Scientist: The target is the ATP-dependent sacrificial sulfur transferase LarE, from bacteria, and the binder is a 64-residue minibinder.
Target sequence: MPERVVVPEVVPAPERGPAPEPLPLESKRARLEEALRALRGVVVAFSGGVDSAYLLAAAADVLGDRCVGATAVSPSLARDELAAARALAAAMGARHVVVETDEFDDPRYRRNDLQRCYFCKAALFTRLGALAVELGLPAVAYGANADDRGEYRPGMRAAAEFAVRAPLLEAGLTKAEIRVLARARGLEAWDKPASPCLASRLPHGTPVTLGALRQIEEGERVLHRLGFPEVRVRHHGTVARIEVPLPLVPRLLAEAPRVAAALVALGFRDVEVDRRGLRSGRLAAEALRAQGGAVPGDAGGAGPGQGAAPGTGRP
Starting binder sequence: MTVRVVRRGNVITLILDNGKSFQFERVDDPDDETDVYRLHPSLGALTDAELEALRRALRAVLAE

In silico complex, binder last:
Amino acid sequence: MPERVVVPEVVPAPERGPAPEPLPLESKRARLEEALRALRGVVVAFSGGVDSAYLLAAAADVLGDRCVGATAVSPSLARDELAAARALAAAMGARHVVVETDEFDDPRYRRNDLQRCYFCKAALFTRLGALAVELGLPAVAYGANADDRGEYRPGMRAAAEFAVRAPLLEAGLTKAEIRVLARARGLEAWDKPASPCLASRLPHGTPVTLGALRQIEEGERVLHRLGFPEVRVRHHGTVARIEVPLPLVPRLLAEAPRVAAALVALGFRDVEVDRRGLRSGRLAAEALRAQGGAVPGDAGGAGPGQGAAPGTGRP
Amino acid sequence: MTVRVVRRGNVITLILDNGKSFQFERVDDPDDETDVYRLHPSLGALTDAELEALRRALRAVLAE
């Protein structure tokens, strides 16, 4: 009796199609709105940069009066940045408060090693957590985005430890996508350059002092008035090293006698113009080389060459 | 106002008629990732006219 052979229908191998496409921007925006709605109320860490501005605007749209932007004031925040943050919050109609943080009282912050951003963010998130309790709001959020994923940053470690939410990152929004959404929303900050805190102008391992922060802030204000809105005055003790975007270096050099005179008046002995231009991550790379190239093995630590301070700014 | 240009290796000095000066030097140390113009301004105050004269001379030098 011949056995009935059931030839199984050939199951086609799954088609090897093109790589999965990234989520459409509108899908990411919808994910952001859902994440914000699920919070039911939030204190947003608000620096006035594009990430925090878009996050605050989106949170205010979804949550209304159950959303508050909070800007932390410390000696490391430039006064012009605080004024800009206040103006932007007012322009978007978001609730906004100013709080003080105490990281300058912590010697671990003042040491200015690779963990500085952890102590800065820990002080920030402690204060914002207290603010959230005071206001009856169930969550704290900050503006980390998808481009921060896979980077070892001390500030992101602090956020994880304090259970601070990152809705832009959770939605998969990149910096470029956030700028598009911020521009479409009419936010003035949509093309604003990164503005990291003033402590980032000191090399890692150089203690943060009030005198040095004052020199940096006033030096950058001089350059702002001369028409260099994106500038860093790096503080190397008695030396001021100025960084502007590479295309502007020739224009800065044309002003060199005036710039040098102004910075010497602030107490610097020598003034240098960096010919390579403004570069992100420089301070973290310098600290790594000074320490012999080892980054501590903490999975939450900052990676080499990725050294922007989390939260308010990247170089 | 006249500005005299003095070149010594990588150092350029711009000297005003009254003896005030502005000096800059190209410093390039690839081992230390240093590539800067080092500026050594007059410690005394410069007038707006002195600053403008130095600026024009420096612009001309940098265009070469």
All the structures are computed, and each verdict on binding is a prediction resting on how well a modelled interface rates, not a measurement. Take the first mutant, with the starting binder as the template: is Asp31Asn bad news for binding?

Colleague: No, good news: predicted binding rises by a large margin. Yet residue 31, in a binder loop, has no steady contact with the target as either Asp or Asn. The one contact gained is elsewhere, where the binder's Leu58 now also packs against the target's Ala254. That loop is crowded with acidic residues, so removing one negative charge may ease repulsion within the binder, though the contacts can't confirm it. Asn31 is carried forward, and this mutant becomes the template.

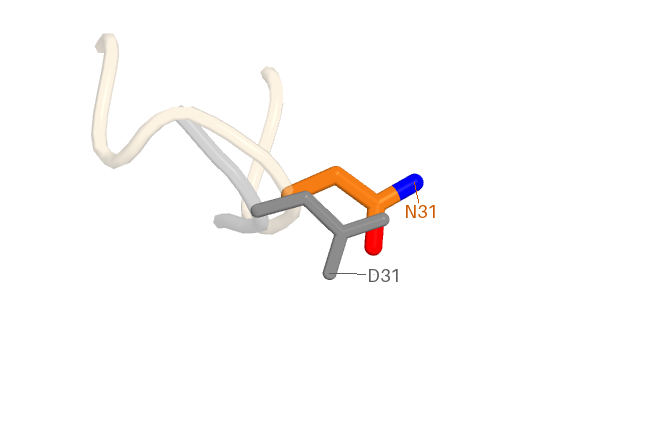
Close-up of Asp31Asn, with the old side chain in gray and the new one in orange; target residues would be blue, but none is close enough to be drawn. Each close-up shows one of several predicted models, with close polar atoms joined by dashes; the text counts only contacts that most of the models share.

Scientist: Next, three mutations together: Arg38Lys, Pro41Phe and Leu58Met. Should I expect them to boost binding?

Colleague: No, expect no real change; the prediction is about level with the template. Arg38, on a binder strand, packs on the target's Glu272 and forms a salt bridge with it. Lys38 keeps the packing but not the salt bridge. Phe41, in a loop, reaches Pro257 and Ala261 as well as the Ala260 that Pro41 already touched. Met58, on the binder's helix, adds Leu253 to Ala254 and Pro257. The wider greasy contact may offset the lost salt bridge, but the three mutations can't be separated here. The template stays as it was.

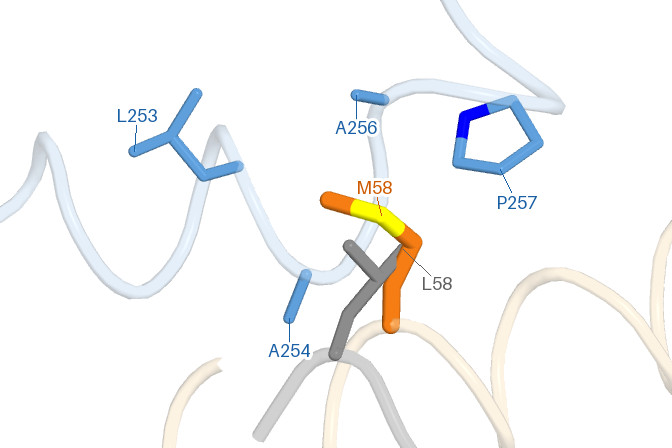
Close-up of Leu58Met, with the target's Leu253, Ala254, Ala256 and Pro257.

Scientist: Should Val27Pro be avoided?

Colleague: Not necessarily; it is predicted to be neutral. Val27 sits in a binder loop without a steady target contact, while Pro27 packs on the target's Arg275. The neighbours rearrange around it. The backbones of Pro30 and Asp32 each gain a hydrogen bond to Arg275, but Arg26 moves away from Arg275, and Glu33 gives up its backbone hydrogen bond to Arg276. It looks like an even trade, with one set of loop contacts replacing another. Val27 stays in the template.

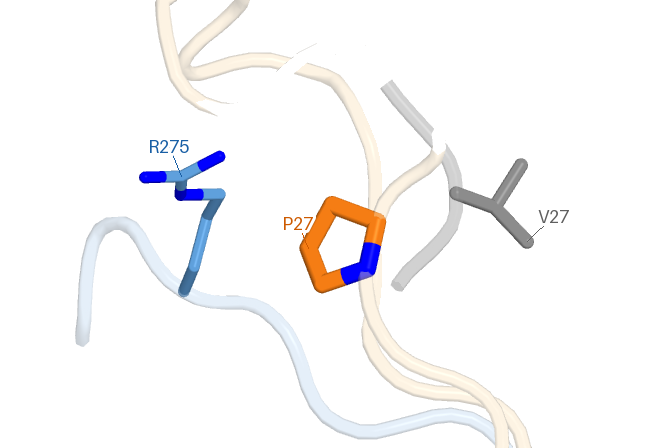
Close-up of Val27Pro, with the target's Arg275.

Scientist: Does Leu54Ile bring about stronger binding than the template's?

Colleague: No, predicted binding weakens, and plainly. Leu54 is on the binder's helix and packs on Pro257, a residue in a helical part of the target. Ile54 has only a marginal contact there, and nearby Leu51 loses its packing on Arg258. The two side chains are equally greasy and equal in size, so the likely difference is shape: isoleucine branches closer to the backbone and seems to fill this spot less well. Leu54 is kept.

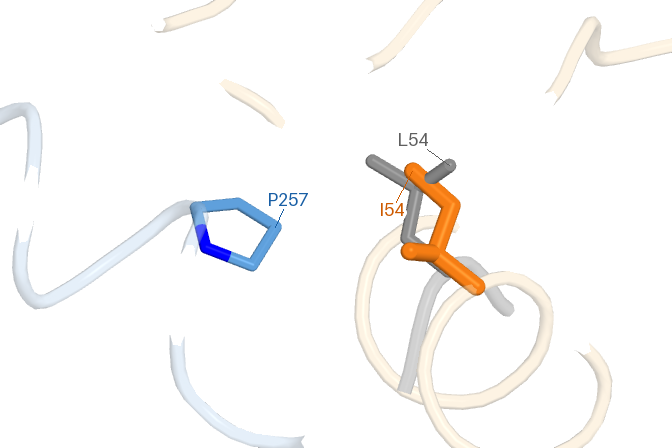
Close-up of Leu54Ile, with the target's Pro257.

Scientist: If Gly44Leu were made, would binding to the target suffer?

Colleague: Yes, it would suffer badly, according to the prediction. Residue 44 is in a loop and has no steady target contact as either Gly or Leu. Elsewhere, Leu58 loses its packing on Ala254, and Arg55 ends up near the target's Arg258, where two positive charges should repel. Those shifts are small beside so large a drop, and the contacts don't fully explain it. Gly44 remains in the template.

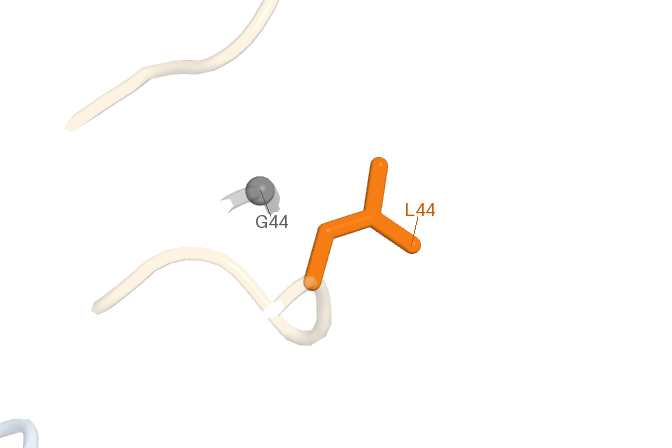
Close-up of Gly44Leu, where no target residue is close enough to be drawn.

Scientist: Say what the triple mutant Glu33Gly, Leu39Tyr and Arg55Glu does to the interaction with the target.

Colleague: It loosens it severely, by prediction. Glu33 is in a loop, and its backbone hydrogen bond to Arg276 survives in Gly33, as a backbone contact can. Leu39, on a strand, packs on the target's Ala256, Ala260, Val271 and Val273. Tyr39 keeps the backbone pairing with Val271 but packs only on Ala256 and Val273. On the helix, Arg55 packs on Ala254, and Glu55 hardly reaches it. The bulkier, more polar tyrosine may suit that greasy pocket poorly, but this mutant can't say which mutation does the damage. None is carried forward.

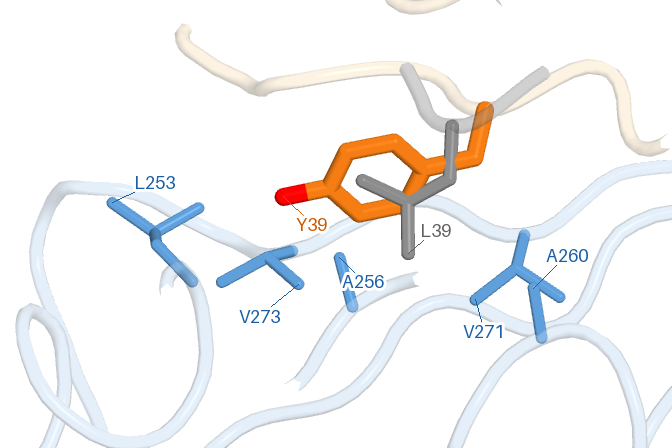
Close-up of Leu39Tyr, with the target's Leu253, Ala256, Ala260, Val271 and Val273.

Scientist: Is Asp35Thr bad news for binding?

Colleague: Yes, predicted binding suffers heavily. Asp35 is in a loop facing the target's Arg275 and Arg276. It packs on both, forms a salt bridge with Arg275 and pairs with it backbone to backbone. Thr35 keeps the backbone pairing and the packing on Arg275, but loses the salt bridge and the contact with Arg276. Two other binder residues gain salt bridges, Asp28 with Arg275 and Asp48 with Arg258, and they don't rescue the prediction. The likely reason is that uncharged threonine can't replace a negative charge set between two arginines. Asp35 stays.

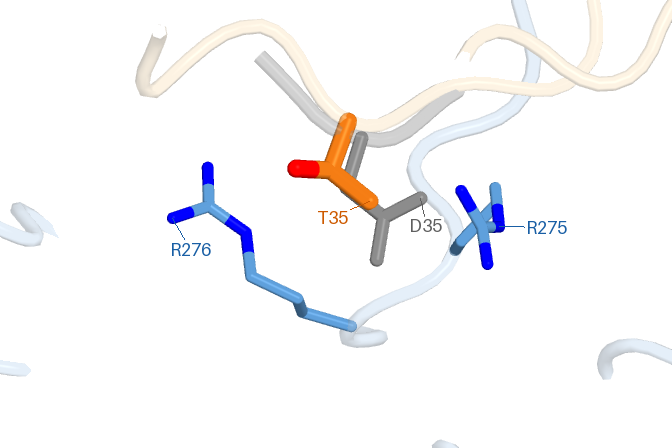
Close-up of Asp35Thr, with the target's Arg275 and Arg276.

Scientist: Arg55Glu was part of an earlier triple. Should I expect it to boost binding on its own?

Colleague: No, expect a decline, a plain one though not a collapse. Arg55 packs on Ala254 in the template, whereas Glu55 packs on the target's Arg251. Around it, Leu58 gains Pro250 and Leu253, and the side chain of Arg59 gains a hydrogen bond to the backbone of Pro247. Against that, Leu39 loses Ala260, and Leu51 loses both Pro257 and Arg258. The new contacts probably don't repay the packing lost from Leu39 and Leu51. So Arg55Glu could account for part of the earlier triple's drop, but the single mutant falls less far. Arg55 is kept.

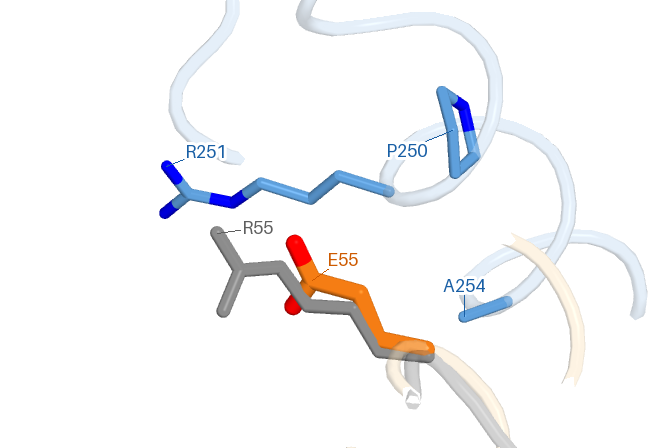
Close-up of Arg55Glu, with the old binder laid onto the new pose and the target's Pro250, Arg251 and Ala254.

Scientist: Should Arg59Pro be avoided?

Colleague: Yes, predicted binding drops plainly. Arg59 is near the end of the binder's helix and only grazes Ala254, and Pro59 has no steady contact at all. Asp48 gains a salt bridge with Arg258, while Arg55 loses its packing on Ala254. So little direct contact is lost at residue 59 that the cause is probably inside the binder, since proline tends to disrupt a helix. Arg59 stays in the template.

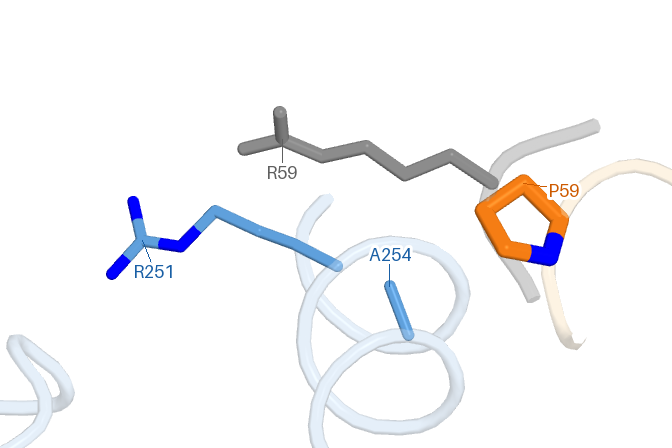
Close-up of Arg59Pro, with the target's Arg251 and Ala254.

Scientist: Another triple: Leu39Lys, Leu54Phe and Arg55Glu. Does it bring about stronger binding than the template's?

Colleague: No, predicted binding is far weaker. The binder also settles in a different pose. Lys39 leaves the greasy patch that held Leu39 and packs on Val264 and Arg269, and its backbone pairs with Arg269 instead of Val271. Phe54 still packs on Pro257, as Leu54 did. Glu55 packs on Glu255 and forms a salt bridge with Arg258. A charged lysine is a poor match for the patch Leu39 fills, which may help explain the shift. Arg55Glu is harmful alone, but the shares of the other two can't be told apart. The template is unchanged.

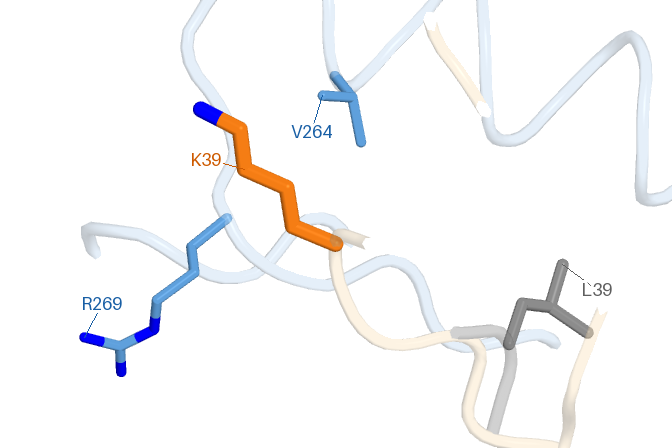
Close-up of Leu39Lys, with the old binder laid onto the new pose and the target's Val264 and Arg269.

Scientist: If Phe24Leu, Val27Pro and Asp32Pro were made together, would binding to the target suffer?

Colleague: No, it would actually improve, by a plain margin in the prediction. Phe24, on a strand, has no steady target contact, and Leu24 just grazes Leu253. Pro27 touches nothing this time. Pro32, in the loop, makes a backbone hydrogen bond to Arg276, taking over from Glu33, which loses its own. Asp48 also gains a salt bridge with Arg258. Val27Pro was neutral alone, so the gain more likely involves the other two mutations or the combination, but this mutant doesn't settle it. All three are carried forward into a new template.

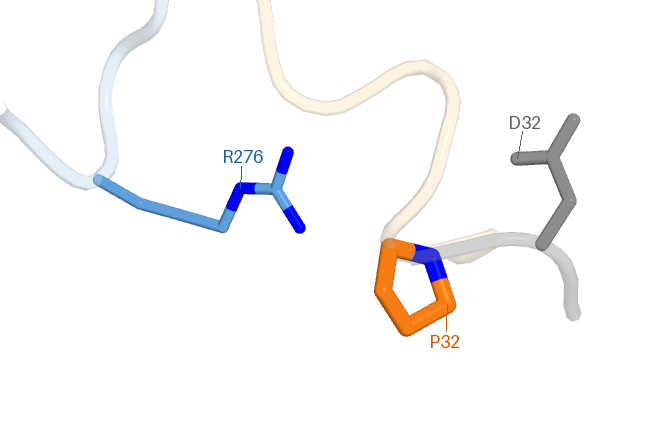
Close-up of Asp32Pro, with the old binder laid onto the new pose and the target's Arg276.

Scientist: On that new template, say what Phe22Glu, Tyr37Ala and Leu51Tyr do together to the interaction with the target.

Colleague: They loosen it drastically, by prediction, to the point that the model offers no placement of the binder it can trust. The new contacts therefore can't be read, only what was at stake. In the template, Phe22 packs on Ala256 and Pro257. Tyr37 packs on Leu253 and Arg275 and pairs with Val273 through its backbone. Leu51, on the helix, packs on Pro257 and Arg258. Putting a charge at 22 and cutting 37 down to alanine probably strips out much of the greasy contact, though no single mutation can be blamed. The template stays.

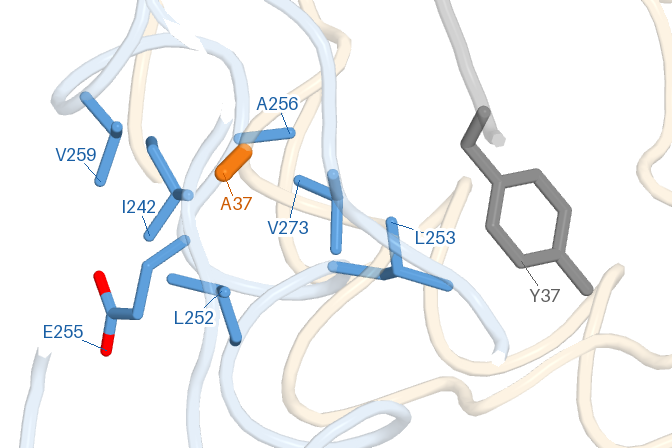
Close-up of Tyr37Ala, with the variant laid onto the earlier design's pose and the target's Ile242, Leu252, Leu253, Glu255, Ala256, Val259 and Val273.

Scientist: Leu24Phe puts the starting residue back at 24. Is it bad news for binding?

Colleague: Yes, predicted binding suffers plainly. That is despite some gains: Phe24 packs properly on Leu253, Tyr37 adds Val273 and Pro41 adds Val264. In exchange, Arg26 loses its packing on Arg275, and Leu58 loses Ala254. The larger phenylalanine may push its surroundings slightly out of place. With Pro27 and Pro32 present, then, Leu24 does contribute to the template's predicted advantage, and it stays.

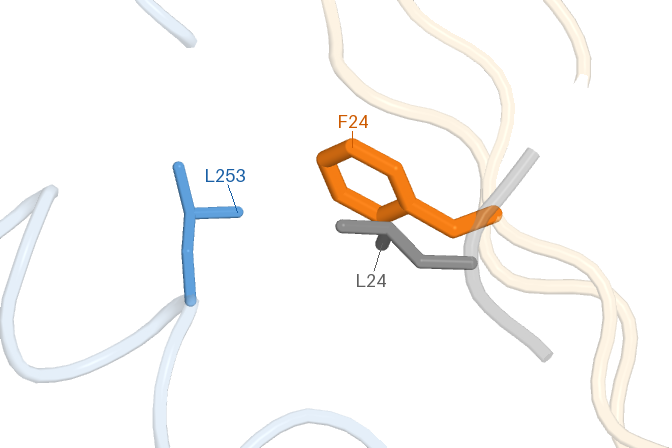
Close-up of Leu24Phe, with the target's Leu253.

Scientist: And Arg38Lys by itself: should I expect it to boost binding?

Colleague: No, expect no real change. Arg38 packs on Glu272 and forms a salt bridge with it, while Lys38 only grazes Val271 and Glu272. Even so, the prediction holds level, as it did when this mutation came with two others. Either positive side chain seems adequate beside Glu272, and the salt bridge seems to add little. Arg38 is kept.

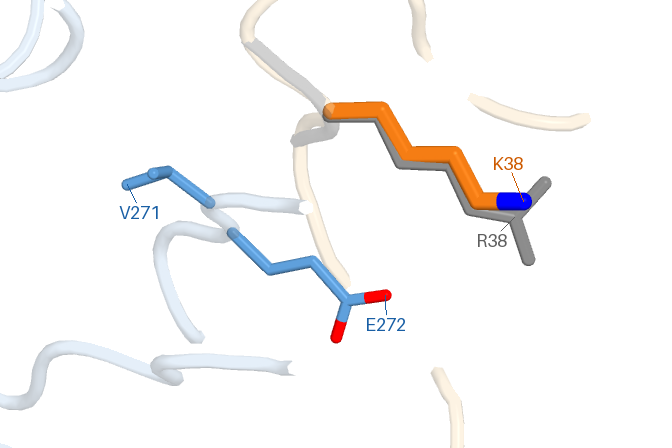
Close-up of Arg38Lys, with the target's Val271 and Glu272.

Scientist: So which design stands as the best overall?

Colleague: The one carrying Asp31Asn, Phe24Leu, Val27Pro and Asp32Pro, predicted to bind far better than the starting binder.
Best binder sequence: MTVRVVRRGNVITLILDNGKSFQLERPDDPNPETDVYRLHPSLGALTDAELEALRRALRAVLAE

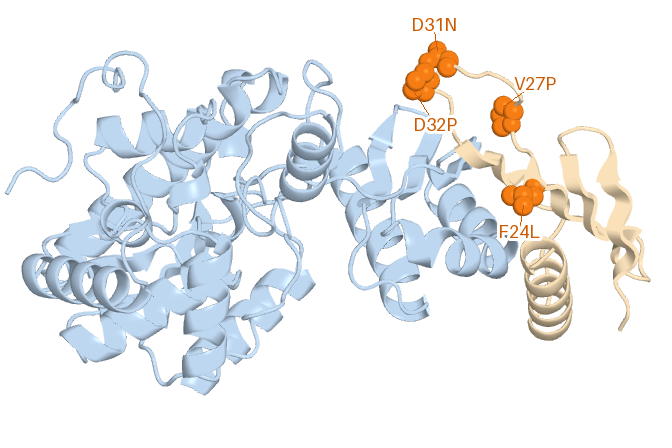
The whole complex, with the target in pale blue, the binder in pale orange and the side chains that differ from the start as orange spheres.

Scientist: What does this target want from a binder, then?

Colleague: The predictions favor a greasy face against the target's Leu253, Ala254, Ala256 and Pro257, with an acid beside its arginines. Leu54 is the clearest greasy position, since even isoleucine costs binding there. Leu39, Phe22, Tyr37 and Leu51 also line that face. Polar or charged replacements at 39, and the changes tried at 22, 37 and 51, came only in losing groups, so keeping those residues is sensible but not proven one by one.

Asp35 should stay acidic to meet Arg275 and Arg276. Position 38 accepts Arg or Lys near Glu272. Position 55 favors Arg over Glu.

Scientist: And away from the direct contacts?

Colleague: They matter too. The predictions favor Asn over Asp at 31, and Leu over Phe at 24 in the best design's setting. Pro32 came with a gain but was never tested alone, and Pro27 alone was neutral. Avoid leucine at Gly44 and proline at 59 in the helix. A residue that barely meets the target can still decide how well the rest of the binder does.